The starting design was a 78-residue helical minibinder, set against a largely helical surface of ribosomal RNA small subunit methyltransferase G from Betaproteobacteria. Every structure and binding effect described here was computed, and none was measured.

Target sequence: MNVRAVQRRRGGAPAARTTPRDEATPQALQAQAPQLAAGIAALGLALDAERQQALIDFLLLLAKWNRTYNLTALSAAEEMLTHHLLDALAVLPHLGVARRIIDVGSGAGVPAIPIAIARPDVQVVSVDTVDKKIAFQRQARIELKLHNLELQCARVETLRLAGADIVIARAFAELAEFVSVAGHLAAPGGALLAMKGTYPQQEIEALPPGWRLERSLRLSVPGLNAERHLIWLRKN

Starting binder sequence: MSEIDYEKYVKRFVEKWREEGNEELAEELEEAAEKYKGLPDDELMILLMSAFIDNEEFKEEFFEEVPEVKEKWEKLME

The two are predicted to dock like this:
Amino acid sequence: MNVRAVQRRRGGAPAARTTPRDEATPQALQAQAPQLAAGIAALGLALDAERQQALIDFLLLLAKWNRTYNLTALSAAEEMLTHHLLDALAVLPHLGVARRIIDVGSGAGVPAIPIAIARPDVQVVSVDTVDKKIAFQRQARIELKLHNLELQCARVETLRLAGADIVIARAFAELAEFVSVAGHLAAPGGALLAMKGTYPQQEIEALPPGWRLERSLRLSVPGLNAERHLIWLRKN
Amino acid sequence: MSEIDYEKYVKRFVEKWREEGNEELAEELEEAAEKYKGLPDDELMILLMSAFIDNEEFKEEFFEEVPEVKEKWEKLME
Repeated sequence: MNVRAVQRRRGGAPAARTTPRDEATPQALQAQAPQLAAGIAALGLALDAERQQALIDFLLLLAKWNRTYNLTALSAAEEMLTHHLLDALAVLPHLGVARRIIDVGSGAGVPAIPIAIARPDVQVVSVDTVDKKIAFQRQARIELKLHNLELQCARVETLRLAGADIVIARAFAELAEFVSVAGHLAAPGGALLAMKGTYPQQEIEALPPGWRLERSLRLSVPGLNAERHLIWLRKN
Repeated sequence: MSEIDYEKYVKRFVEKWREEGNEELAEELEEAAEKYKGLPDDELMILLMSAFIDNEEFKEEFFEEVPEVKEKWEKLME
């Protein structure tokens, strides 16, 4: 029982290389500010200190709600920075001249809320069917003063809104379903934009008639060592 | 139409919690109430309840005083 491992009493097991991830406490999230600033710079973005703090405040609020209501599976501060902020911010250089964006299946508000914070000149509509997720986003909208954010708690296919320049989705559906249920939300000349991990070759091949791949782009997301792709879809 | 006087309850609980040494909770509720002044009742309810989200004991104190809020909140979080 006594070697060091024995004295620690949970020592029998392989502790191995467990590296417990830091819980997303307020202190741990605020400590991510330098890494956020570095990621913003690496993406070629110019966000002032107020916007950078608003992005951290979004994570603070999300972590607070997540403790009780399970809005996201991610609980570590570094993962929330990369997967909820930097992943979303990596899209910004590629939005072109879009002035109206609809995020379908937005969940806890990603990418909708990071976009709304970083681009106050863009109208963002965030859509999700889950009441508590939209309630969270309503609090974030008010706390962060996001006057450019509209919220819809509804099924995407039932919505009748002014058409958007971009209809964006992360982890929403396969591409064929995405265009089928959300294609009507794009304005004439608008695009659907899917945020994907690996390149979705089979999904692209399965696109229904009337929809085409316009462009794909492999992203580099600071702090994230995983594939990320943007997929633009347009009507023929 | 009956309205809940949220401002009265907010002031009462901020004072109570400060007197009990719960400064962080009192500050959260006070900040929420000031930031959300003038909002529709259901938005105000959501935002005020967020101040209690980590503090179950104090959430129950508020619910005992304002049971209408408890019913609305629990339905929303279903």

The binder's third helix lay across the site, with Leu47 against the target's Gln139 and Ile142, and Ser50 against its Trp65. On one side, binder Ile53, Trp73 and Met77 gathered around the target's aromatic pair, Trp65 and Tyr69. On the other, binder Lys35 and Tyr36 met the target's Glu143. Binder Glu28, Glu43 and Asp54 formed salt bridges with target Lys64, Arg141 and Arg67, respectively.

Each round made substitutions in the parent sequence, meaning the best binder up to that point, and was judged against it.

## Round 1: position 35

Tyrosine went in place of Lys35, a second-helix residue that had rested against the target's Glu143 and formed a salt bridge with it. The substitution was predicted to be very harmful, and the parent sequence stayed. The variant could not be placed reliably on the target. Losing the charge pair may have mattered in this arrangement, or the rigid ring may have fitted poorly where a flexible chain had been.

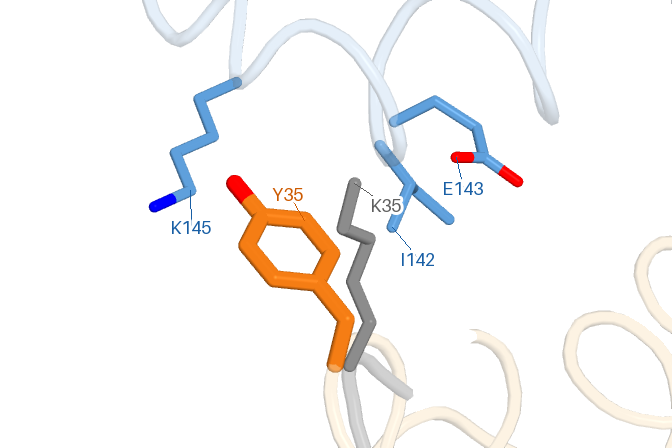
Tyrosine (orange) in place of Lys35 (gray), laid onto the parent's pose, with target Ile142, Glu143 and Lys145 in blue. Each close-up shows one of several predicted models, with close polar atoms joined by dashes; only those that persist from model to model count as bonds in the text.

## Round 2: positions 28, 53 and 77

This round put phenylalanine in place of Glu28, leucine in place of Ile53 and leucine in place of Met77. Glu28, in the second helix, had paired with the target's Lys64. Ile53, in a loop, and Met77, in the fifth helix, had both touched target Trp65 and Tyr69, and had also reached Lys64 and Lys132, respectively.

The result was a large predicted loss, so the set was dropped. No dependable binding arrangement emerged. The changes removed a charge partner and reshaped the cover over the aromatic pair at once, and none could be blamed individually.

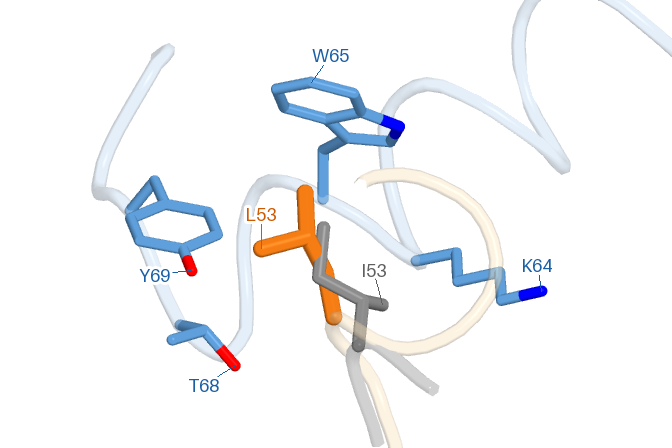
Leucine in place of Ile53, laid onto the parent's pose, with target Lys64, Trp65, Thr68 and Tyr69.

## Round 3: position 39

Glutamate was tried in place of Leu39, a loop residue that had only grazed the target's Ile142. Predicted binding was reduced, and leucine was kept. The variant's position on the target was uncertain, leaving no contacts to interpret. A carboxylate is costly to shield from water and would plausibly make a poor neighbor for a nonpolar isoleucine.

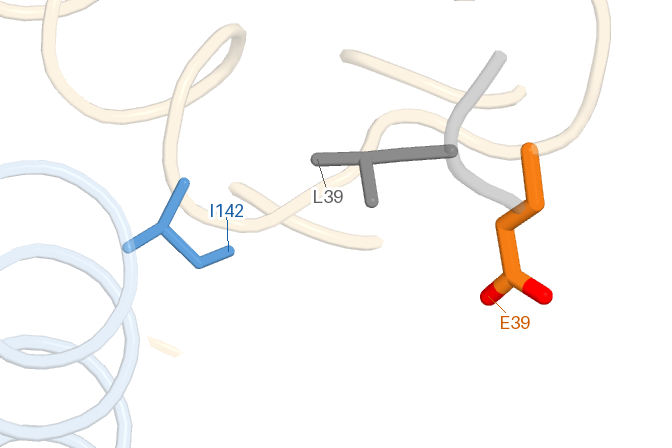
Glutamate in place of Leu39, laid onto the parent's pose, with target Ile142.

## Round 4: position 39

Next came methionine in place of Leu39, at the same light contact with target Ile142. This was predicted to be harmless but no better, and the parent sequence was retained. Methionine brushed Ile142 much as leucine had. Together with the glutamate result, this suggested that nonpolar character mattered more here than exact shape.

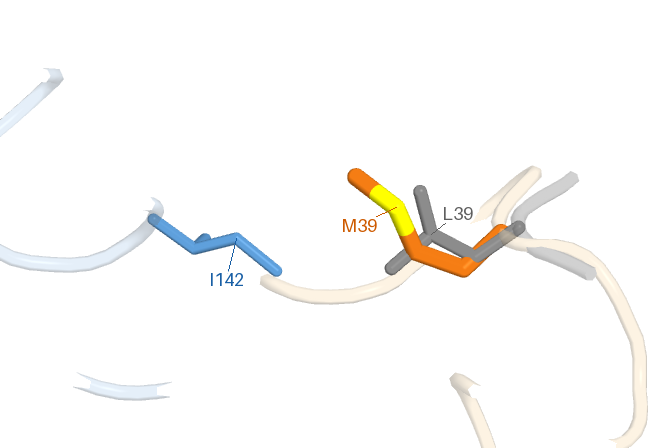
Methionine in place of Leu39, with the parent laid onto the new pose, beside target Ile142.

## Round 5: position 59

Leucine was put in place of Lys59, which sat in the fourth helix and had made only glancing contact with the target's Tyr69. The substitution was computed to be favorable, and the variant became the parent sequence. Leu59 had no persistent contact with the target, so the interface did not explain the gain. An effect on the binder's own fold was one possibility.

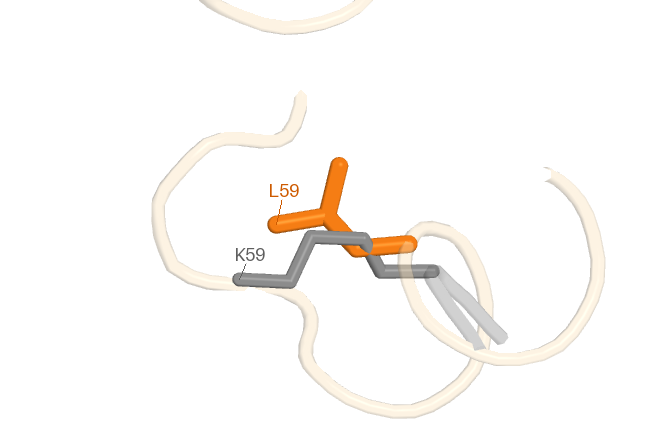
Leucine in place of Lys59, with the parent laid onto the new pose and no target residue near enough to draw.

## Round 6: position 53

Methionine went in place of Ile53, the loop residue lying against target Lys64, Trp65 and Tyr69. Predicted binding was essentially unchanged, and isoleucine stayed. Met53 touched the same residues, while binder Ser50 picked up a backbone hydrogen bond to target Lys64, also seen in the starting design. The flexible methionine chain could apparently cover the same surface.

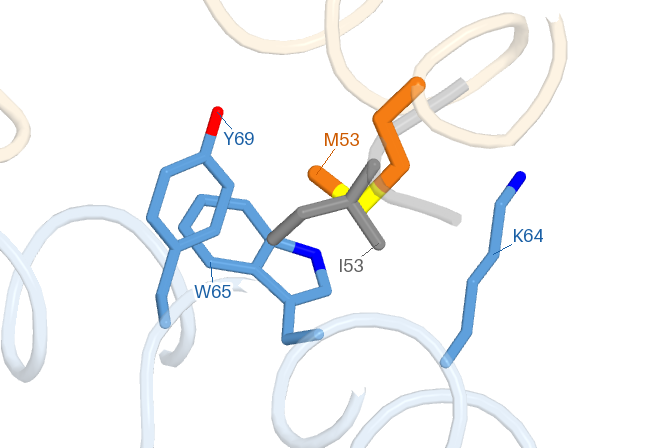
Methionine in place of Ile53, with target Lys64, Trp65 and Tyr69.

## Round 7: position 51

The substitution was valine in place of Ala51, a third-helix residue with a backbone hydrogen bond to the target's Lys64. It was predicted to be highly advantageous and was carried forward.

Val51 kept that bond, and the binder shifted on the target. Binder Glu43 now leaned on target Ile142, Ile46 reached Trp65, and Ser50 gained its backbone bond to Lys64 while slipping off Trp65. Binder Lys35 and Tyr36 lost their polar links to target Glu143. Since valine added no contact of its own, its extra bulk probably worked by reseating the helix, which seemed to outweigh the lost bonds.

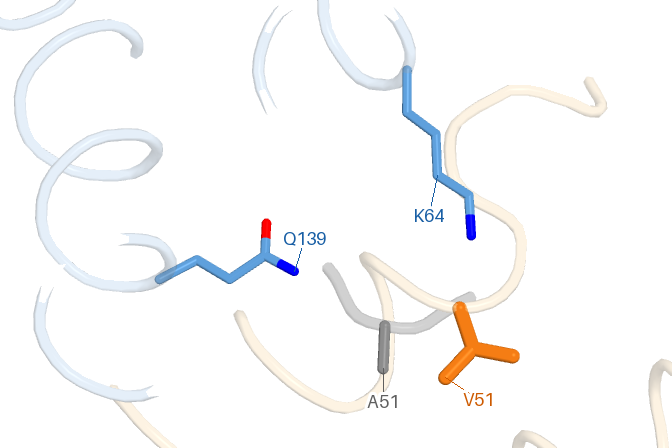
Valine in place of Ala51, with target Lys64 and Gln139.

## Round 8: position 43

Glutamine was tried in place of Glu43, which now lay against target Arg138 and Ile142 from the third helix. Predicted binding was sharply reduced, and the substitution was discarded.

Gln43 still touched Arg138 but left Ile142. The binder moved, regaining its polar links to target Glu143 while losing a backbone hydrogen bond from Ile53 to target Thr68 and the contact of Asp54 with target Arg67. Glutamine is nearly the size of glutamate but neutral, so negative charge near the target's Arg138 and Arg141 probably mattered, even without a steady salt bridge in this parent.

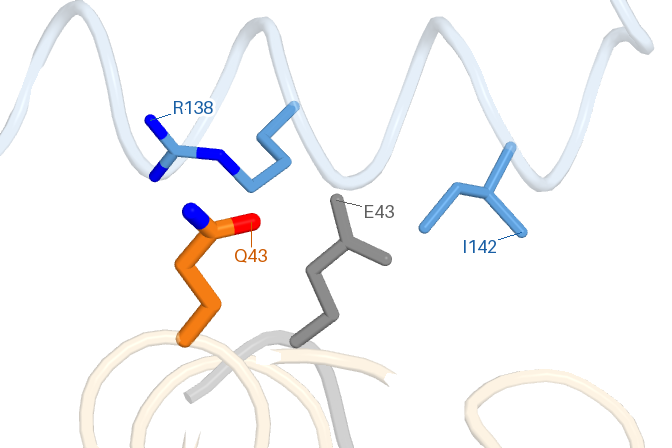
Glutamine in place of Glu43, with target Arg138 and Ile142.

## Round 9: position 43

Serine then went in place of Glu43, the neighbor of target Arg138 and Ile142. The change was computed to be strongly unfavorable, and glutamate remained. Ser43 scarcely reached either residue. In the shifted complex, binder Lys35 paired with target Glu143 again, but Val51 lost its bond to target Lys64. Both neutral replacements had fared badly, consistent with a need for the charge, and serine also gave up length.

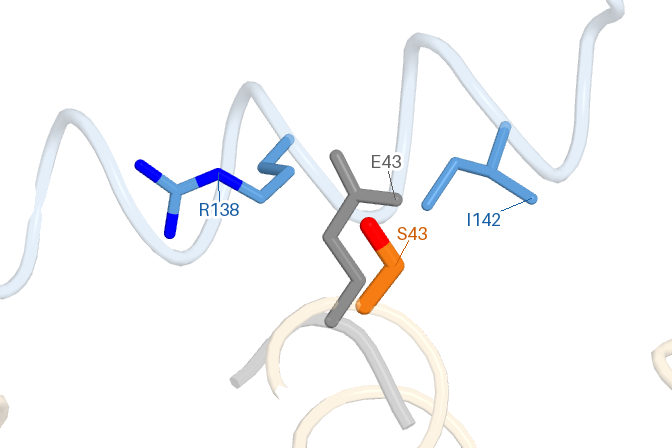
Serine in place of Glu43, with target Arg138 and Ile142.

## Round 10: position 76

This round placed alanine in place of Leu76, a fifth-helix residue that had rested on the target's Ala135 and shared a backbone-to-backbone hydrogen bond with its Lys132. A large predicted loss followed, leaving the parent sequence as it was.

Ala76 preserved the hydrogen bond but no longer reached Ala135. The binder shifted, and its Lys35 and Tyr36 bonded to target Glu143 again. A small target residue such as alanine leaves room for the binder to fill, and a methyl group was probably too short to do so.

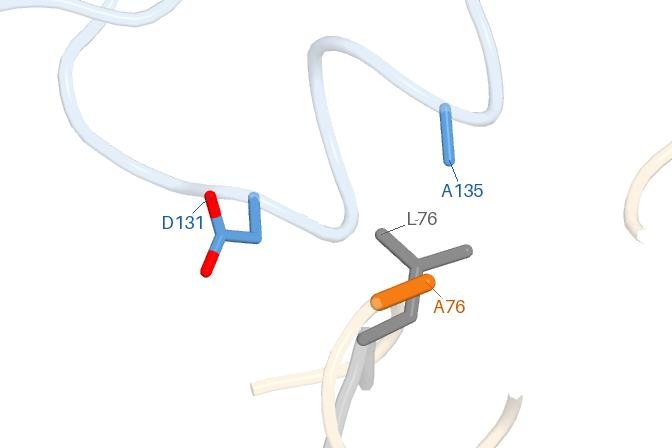
Alanine in place of Leu76, with target Asp131 and Ala135.

## Round 11: position 46

Valine was put in place of Ile46, which had nestled against target Trp65, Ala135 and Gln139 from the third helix. This was predicted to be severely damaging and was not kept.

Val46 retained only a faint touch on Ala135. As the binder moved, Glu43 left target Ile142, and Ser50 and Ile53 lost their backbone bonds to target Lys64 and Thr68. Polar links formed with target Glu143 and Arg138 but did not compensate. Isoleucine's one extra carbon apparently supplied the reach needed to bridge these parts of the site.

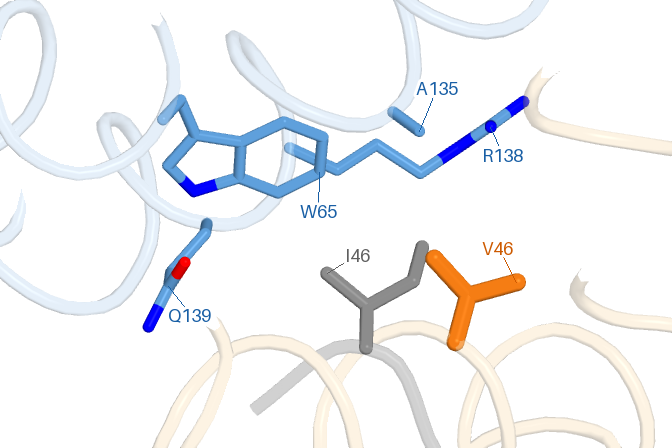
Valine in place of Ile46, with target Trp65, Ala135, Arg138 and Gln139.

## Round 12: position 36

Phenylalanine went in place of Tyr36, whose ring had lain against the target's Ile142 from the second helix. The substitution was computed to be unfavorable, so tyrosine stayed.

Phe36 still touched Ile142, but the binder shifted. Its Ile46 came away from target Trp65 and Ala135, and its Glu43 from Ile142. Binder Ser50 returned to Trp65, and salt bridges formed to target Glu143 and Arg138. The tyrosine hydroxyl had no steady bond to the target in this parent, so its role was unclear, though it may have helped position the binder.

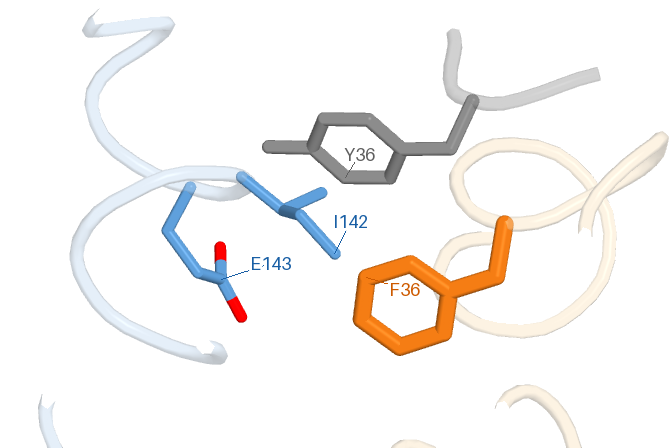
Phenylalanine in place of Tyr36, with target Ile142 and Glu143.

## Round 13: position 53

Leucine was tested alone in place of Ile53, which had touched target Lys64, Trp65 and Tyr69 and made a backbone hydrogen bond to Thr68. It was predicted to be harmful, and the parent sequence stood.

Leu53 kept the side-chain contacts but not the Thr68 bond. The binder shifted, with Val51 losing its bond to target Lys64, Asp54 leaving Arg67 and Tyr36 bonding to Glu143. Because methionine had been tolerated in an earlier parent, leucine's forked end may have been the awkward feature.

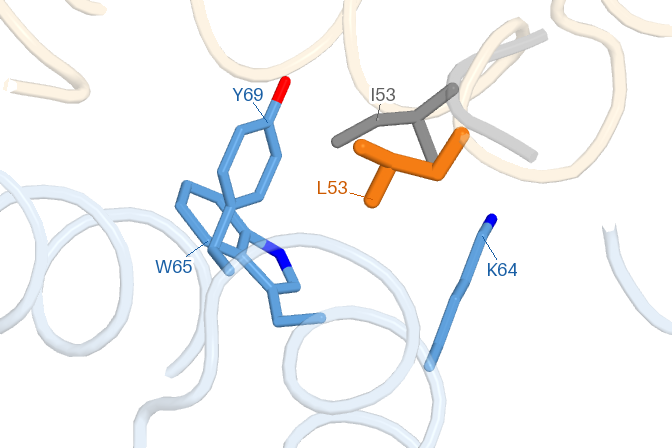
Leucine in place of Ile53, with the parent laid onto the new pose, beside target Lys64, Trp65 and Tyr69.

## Round 14: position 47

Alanine was tried in place of Leu47, a third-helix residue in contact with target Gln139, Ile142 and Glu143. Predicted binding was improved, and the variant became the parent sequence.

Ala47 gave up those side-chain contacts and made a backbone hydrogen bond to Gln139. Binder Ser50 switched its hydrogen bond from target Gln139 to Trp65 and settled against that ring. Leucine may have been too bulky for this partly polar spot, with alanine, a good helix former, allowing a closer fit.

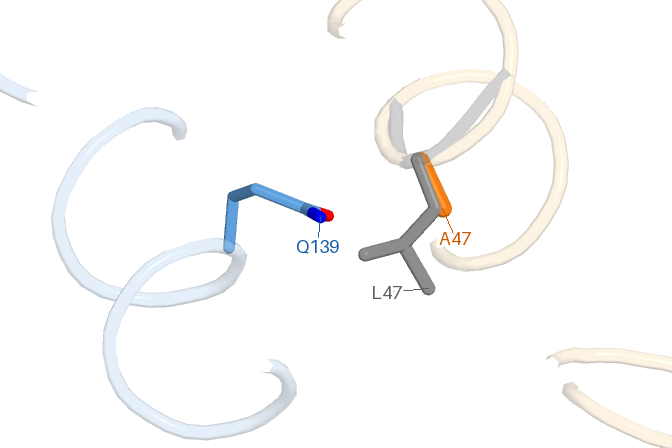
Alanine in place of Leu47, with the parent laid onto the new pose, beside target Gln139.

## Round 15: positions 10, 17 and 53

This round combined isoleucine in place of Val10, phenylalanine in place of Trp17 and methionine in place of Ile53. The first two sat in the first helix without lasting target contact. Ile53 had touched target Lys64, Trp65 and Tyr69 and bonded to Thr68 through the backbone. The combination gave a predicted gain and was adopted.

Ile10 and Phe17 also stayed clear of the target, while Met53 kept the side-chain contacts without the Thr68 bond. The binder shifted so that Lys35 paired with target Glu143 and Tyr36 hydrogen-bonded to Gln139 and Glu143, while Asp54 left target Lys64 and Arg67. Methionine alone had made little difference in an earlier parent, and the gain could not be assigned to any one substitution.

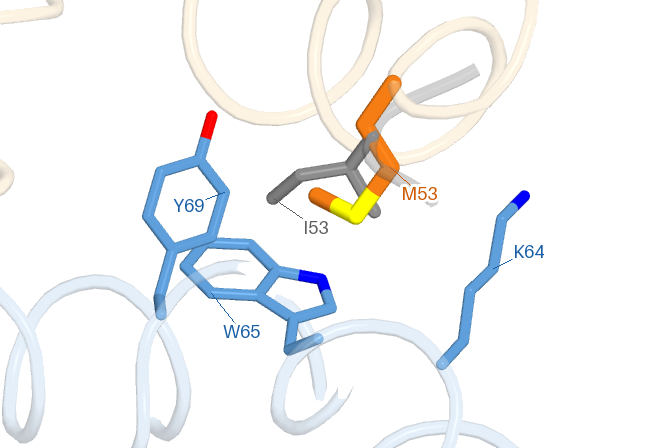
Methionine in place of Ile53, with target Lys64, Trp65 and Tyr69.

## The resulting design

The round 15 variant was the best overall, carrying Ile10, Phe17, Ala47, Val51, Met53 and Leu59. Its predicted binding was greatly improved over the start, and its interface was modelled with confidence.

Final binder sequence: MSEIDYEKYIKRFVEKFREEGNEELAEELEEAAEKYKGLPDDELMIALMSVFMDNEEFLEEFFEEVPEVKEKWEKLME

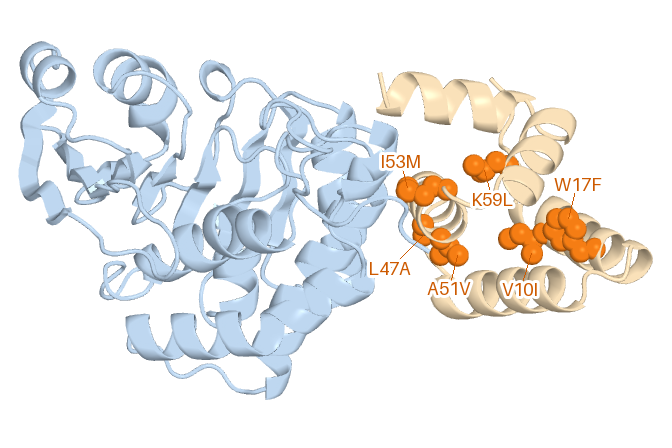
The whole final complex, with the target in pale blue, the binder in pale orange and side chains that differ from the start as orange spheres.

## What the predictions favored

The predictions favored nonpolar cover over the target's Trp65, Tyr69 and Ala135. Binder Ile46 and Leu76 needed their full reach, and position 53 suited isoleucine or methionine better than leucine. Binder Trp73 and Met77 completed this cover, though neither was varied alone. Along the third helix, fit appeared to matter more than bulk: alanine was preferred at 47 and valine at 51, with Ser50 hydrogen-bonding to target Lys64 and Trp65.

Around target Ile142, the predictions favored glutamate at binder position 43, near Arg138 and Arg141, along with a nonpolar residue at 39, tyrosine at 36 and lysine rather than tyrosine at 35. They argued against neutralizing 43, putting an acid at 39, shortening 46 or 76, or removing the hydroxyl at 36. Polar bonds to target Glu143 appeared in better and worse variants alike, and the predictions did not favor gaining them at the expense of close nonpolar contact.